Interviewer: What is the target?

Designer: An ester cyclase from Burkholderiales, possibly just one domain of it. The binder is a nanobody.

Interviewer: These are the starting sequences, each numbered sequentially rather than by an antibody scheme.

Target: MWHTFEQVLRPALSGLRVELHEQLCDGDKVTTRKTIHGVHTGTLAGIAATGRKVAIDAIDIVRVRDGRYVEHWGLNTLQATLAGLRT

Nanobody: QVQLQESGGGLVQAGGSLRLSCAASRSISRFDMMNWYRQPPGMQRELVATILILGGTKYADSVKGRFTISRDRARNTVYLQMNSLKPEDTGVYYCNALDYDFLRMEVESYWGQGTQVTVSS

Where is the site?

Designer: It spans target strands bearing L20, Q23, V30, V64 and Y69, a helix bearing F5 and E6, and the loop at D66 and G67. All three CDRs and part of the framework touch it. The structures and outcomes here come from a structure prediction model, so real binding may differ.

Interviewer: What happens with I53->L in CDR2 and S109->R in CDR3?

Designer: Predicted affinity is far lower, and the starting design remains the incumbent, our best so far. Originally I53 rests on target L20, and S109 hydrogen-bonds to the backbone of target G67. The variant has no reliable placement, so neither change can be singled out.

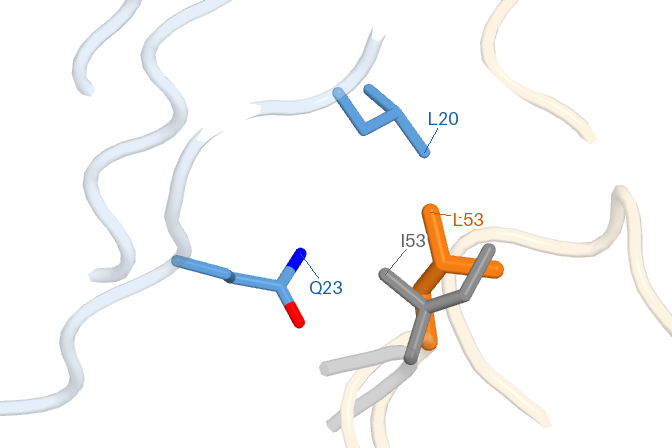
I53->L near target L20 and Q23, with the old side chain gray, the new one orange and target residues blue. Each close-up shows one of several predicted models, with close polar atoms joined by dashes; the description keeps to bonds found in a majority of the models.

Interviewer: And L103->I with R104->S, in CDR3?

Designer: Predicted affinity is higher, making this the incumbent. Residue 103 loses a backbone hydrogen bond to target E6 but touches V18 as well as L16. Serine 104 hydrogen-bonds to E6, which arginine only leaned against. Binder F102 leaves target I36 for L20, T32 and a backbone bond to K34. The pair may seat the loop better.

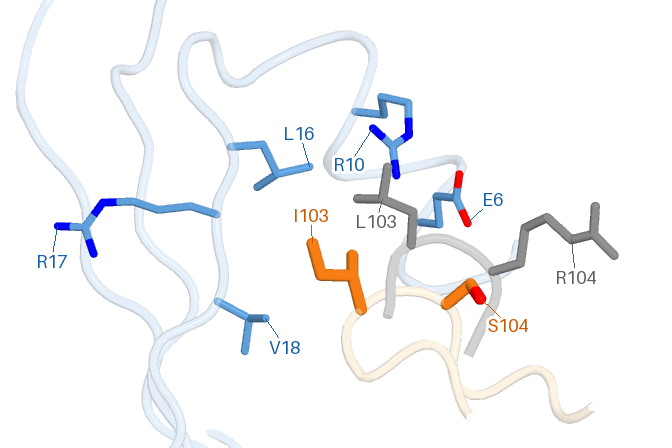
L103->I and R104->S near target E6, L16 and V18.

Interviewer: What about M105->G, in the same loop?

Designer: Predicted affinity is about the same, so the incumbent stays. Methionine lies against target F5 and H72, while glycine only grazes H72. The binder shifts, bringing its R30 onto target W2 but breaking its R45 salt bridge to target D66. Gains and losses may cancel.

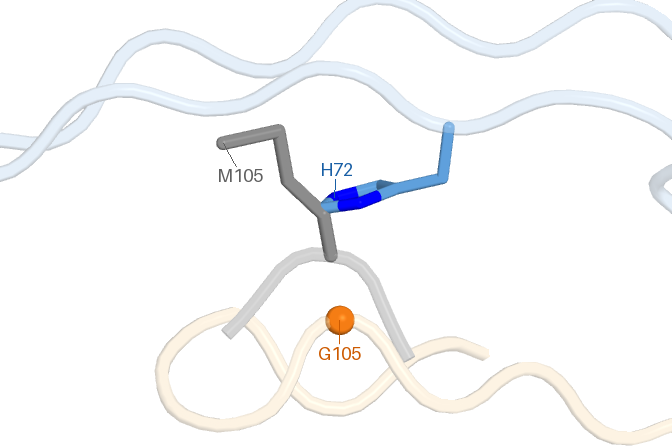
M105->G near target H72, with the old binder laid onto the new pose.

Interviewer: How does I53->R do?

Designer: By the model, it is less likely to bind and is dropped. Arginine still touches target L20 and adds a backbone hydrogen bond to Q23, while binder W111 loses target G67. A charged side chain may be a poorer neighbour for a leucine.

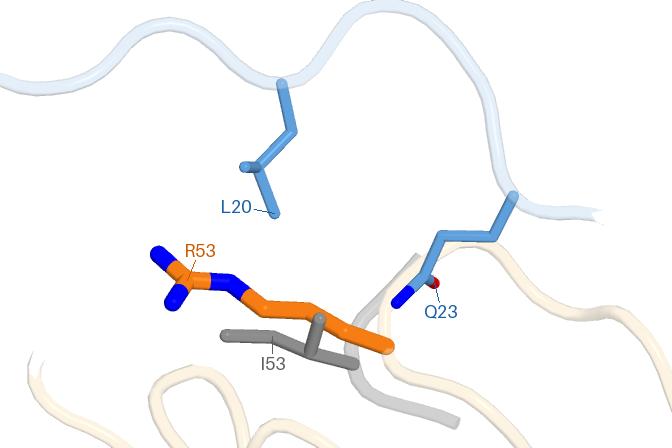
I53->R near target L20 and Q23.

Interviewer: What does L98->I do in CDR3?

Designer: It gives higher predicted affinity and joins the incumbent. Both residues touch target G67 and Y69, so the contacts don't explain the gain. Isoleucine branches closer to the backbone, which might steady the base of the loop.

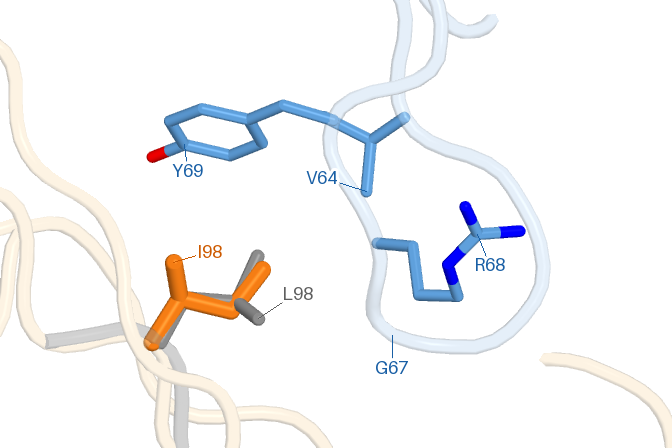
L98->I near target V64, G67, R68 and Y69.

Interviewer: And S104->A?

Designer: Predicted affinity is lower, so serine stays. In this incumbent it sits against target F5, whereas alanine sits against E6, and binder I103 loses target R17. Removing the hydroxyl may alter how the loop settles.

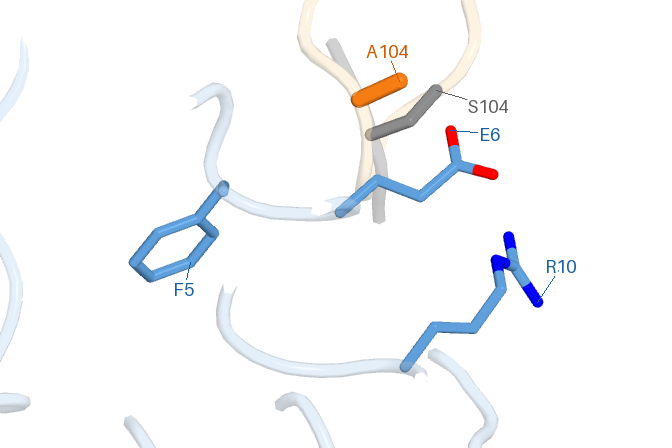
S104->A near target F5, E6 and R10.

Interviewer: How about L52->H in CDR2 with F102->S?

Designer: The model makes this far less likely to bind, and it is discarded. L52 covers target Q23 and V30, while F102 spreads over V18, L20, T32 and K34. With both turned polar, no dependable arrangement emerges. Lost nonpolar surface is a plausible cause, at either position or both.

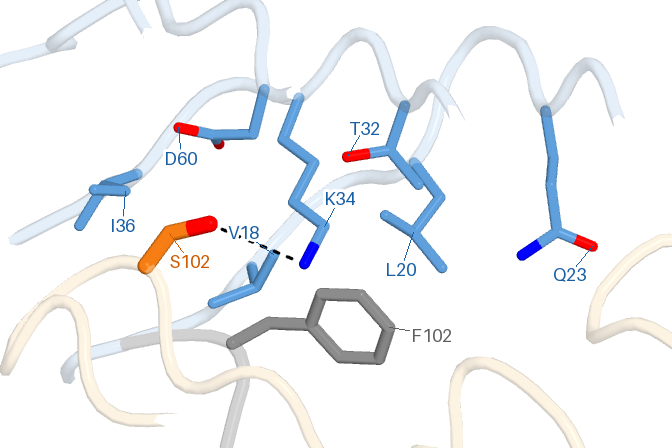
F102->S near target V18, L20, T32 and K34.

Interviewer: What of D32->N in CDR1 with I98->V?

Designer: Predicted affinity is much lower, and neither is kept. Aspartate hydrogen-bonds to target Q23 and Y69, but asparagine only to Y69. The smaller valine still touches G67 and Y69, although binder Y37 and W111 lose their packing against target G67. That edge of the interface may loosen.

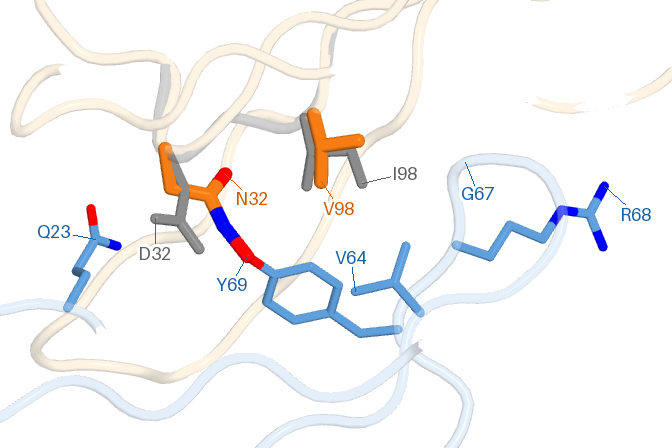
I98->V and D32->N near target Q23, G67 and Y69.

Interviewer: Suppose we combine I98->L and F102->W?

Designer: The incumbent holds, as predicted affinity is lower. Leucine keeps target G67 and Y69. Tryptophan covers the same residues as phenylalanine but loses the backbone bond to target K34. Leucine already fared worse than isoleucine here, so the larger ring need not be responsible.

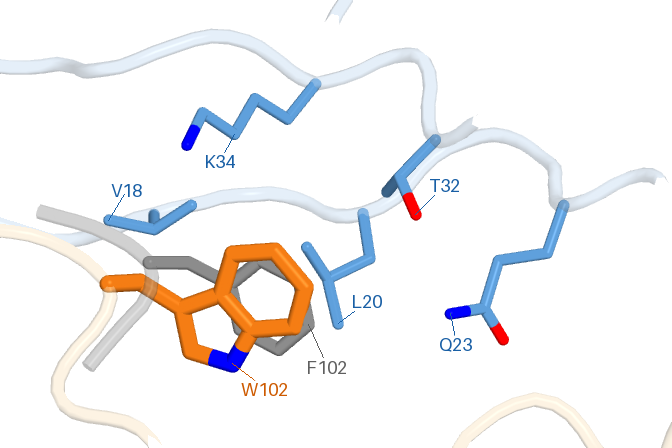
F102->W near target V18, L20, T32 and K34.

Interviewer: And I98->L with I103->P?

Designer: This variant is less likely to bind, by the model, and is set aside. Leucine adds target V64 and R68. However, I103 touches target F5, L16, R17, V18 and I36, and proline holds none consistently. Binder F102 also loses target L20, T32 and its K34 bond. Proline's constrained backbone may distort the loop, though the leucine could contribute too.

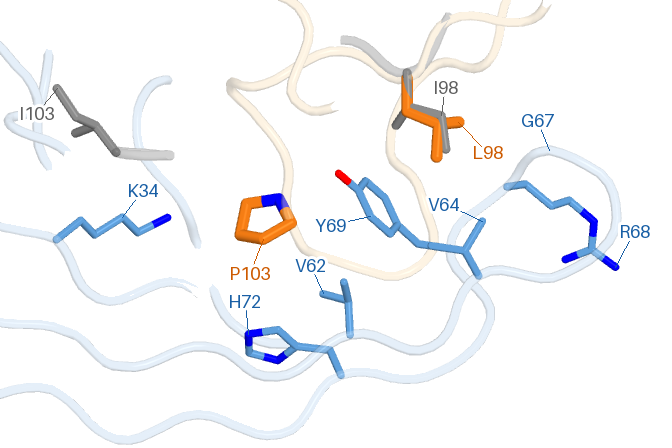
I103->P and I98->L with target K34, V64, G67, R68 and Y69, the old binder laid onto the new pose.

Interviewer: What comes of Y100->F and S104->Y in CDR3?

Designer: Far lower predicted affinity, so both are dropped. Residue 100 keeps target Y69 and adds W2. Residue 104 moves from target F5 to R10, making a backbone hydrogen bond there, while binder F102 loses target L20 and T32. The bulky tyrosine may displace the loop, but the missing hydroxyl at 100 could also matter.

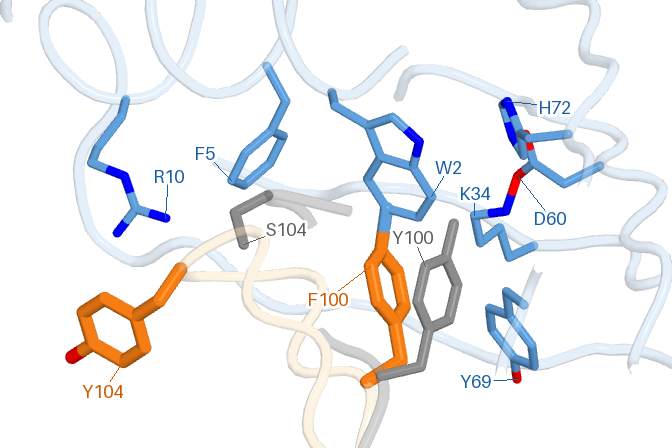
Y100->F and S104->Y near target W2, F5, R10 and Y69.

Interviewer: How does M105->G fare on the present incumbent?

Designer: This time predicted affinity is lower, and methionine stays. It now rests on target W2, which glycine hardly reaches, and binder I103 loses target R17. Since this change was neutral earlier, its cost seems to depend on the surrounding residues and the pose.

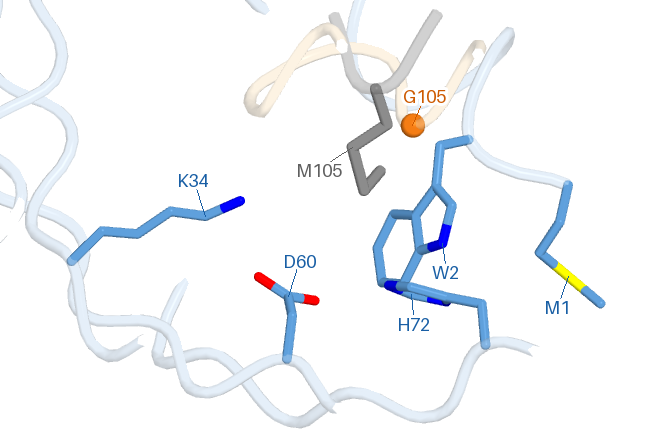
M105->G near target W2 and H72.

Interviewer: What about D32->L with V107->G in CDR3?

Designer: The model rates this more likely to bind, and it becomes the incumbent. Residue 32 trades hydrogen bonds with target Q23 and Y69 for nonpolar contact with V62. Glycine nearly gives up valine's contact with target Y69. Binder M33 and I98 also leave that tyrosine, I98 gains target V64, and binder N96 bonds to the target's G67 backbone. Together the changes may allow a better fit around Y69.

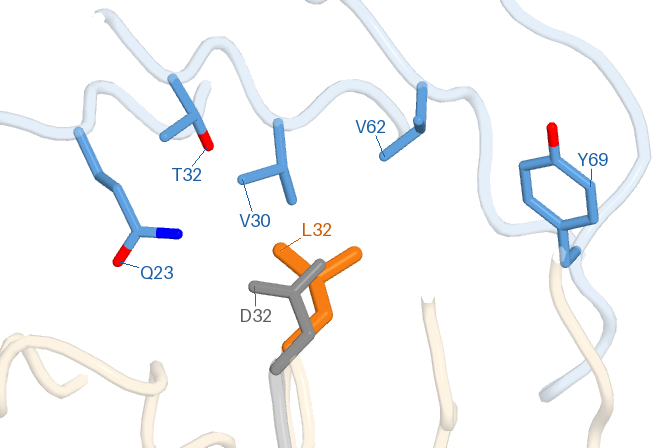
D32->L near target Q23, V62 and Y69.

Interviewer: And S109->I?

Designer: Predicted affinity is sharply lower, so serine remains. It hydrogen-bonds to the target backbone at G67 and Y69, whereas isoleucine merely leans on R68. Binder Y100 also loses its bond to target D60. A small hydroxyl appears to pin this edge in a way a hydrocarbon cannot.

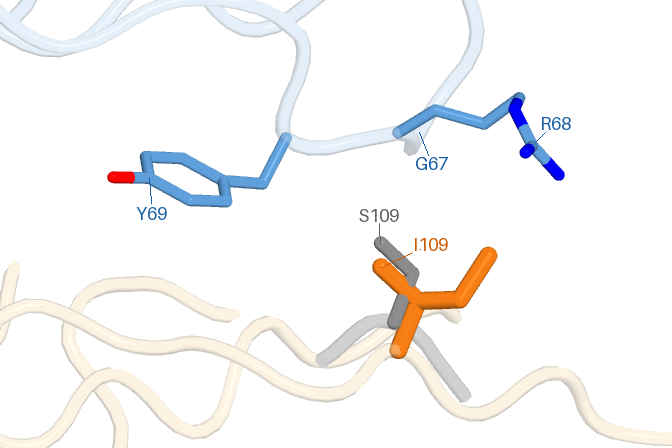
S109->I near target G67, R68 and Y69.

Interviewer: How do I98->A and I103->L do together?

Designer: They leave the binder much less likely to bind, by the model, and are not kept. Alanine gives up target V64 and R68 for contact and a backbone bond with Y69, and binder N96 loses target G67. Leucine 103 retains target E6, L16 and V18 and adds I36. That points toward the shrunken side chain at 98, without isolating it.

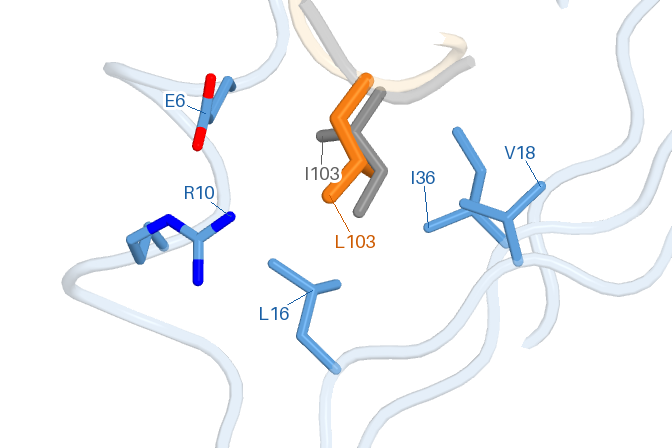
I103->L near target E6, L16, V18 and I36.

Interviewer: What happens with M105->V and G107->A?

Designer: Predicted affinity is essentially unchanged, and the incumbent stands. Valine keeps target H72 and a backbone bond to Y69 but loses F5 and D60. Alanine restores packing on target Y69, while binder S109 loses its bond to that residue. The trades may balance.

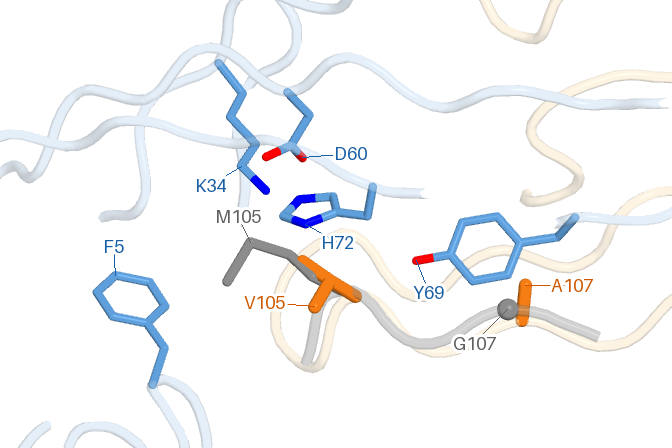
M105->V and G107->A near target F5, D60, Y69 and H72.

Interviewer: Which design is best overall?

Designer: The one carrying D32->L, L98->I, L103->I, R104->S and V107->G. Its predicted affinity is far higher than at the start, and its interface is modelled with confidence.

Its sequence is: QVQLQESGGGLVQAGGSLRLSCAASRSISRFLMMNWYRQPPGMQRELVATILILGGTKYADSVKGRFTISRDRARNTVYLQMNSLKPEDTGVYYCNAIDYDFISMEGESYWGQGTQVTVSS

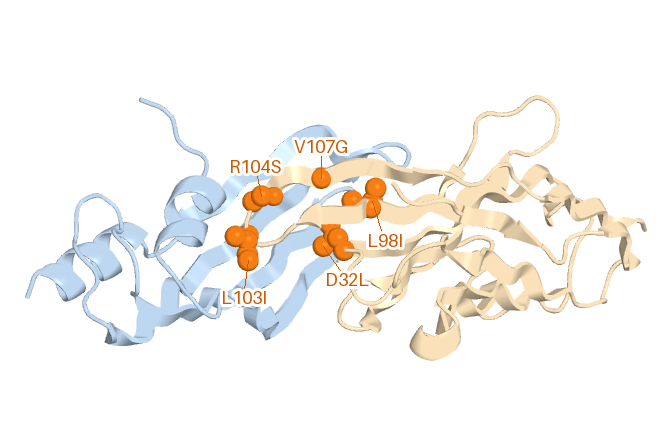
The final complex, with the target pale blue, the binder pale orange and side chains that differ from the start as orange spheres.

Interviewer: So what does this target want from a binder?

Designer: The predictions favor nonpolar coverage of its strands. Binder F102 lies over target V18, L20, T32 and K34, with I103 beside it on L16 and V18. Binder L52, I53 and L54 cover the stretch around target L20, Q23 and V30. Isoleucine is favored at binder 98, against target V64, and leucine at 32, against target V62, at least when paired with glycine at 107.

Polar groups are favored in particular spots. Binder S109 and N96 bond to the target backbone around G67, binder R45 pairs with target D66, and binder Y100 bonds to target D60 and H72. Serine suits 104, beside the target helix.

The predictions argue against arginine at 53, alanine at 104, isoleucine at 109 and, in some settings, glycine at 105. From paired changes, they also caution against shrinking 98, proline at 103, a bulky 104 and polar residues at 52 and 102.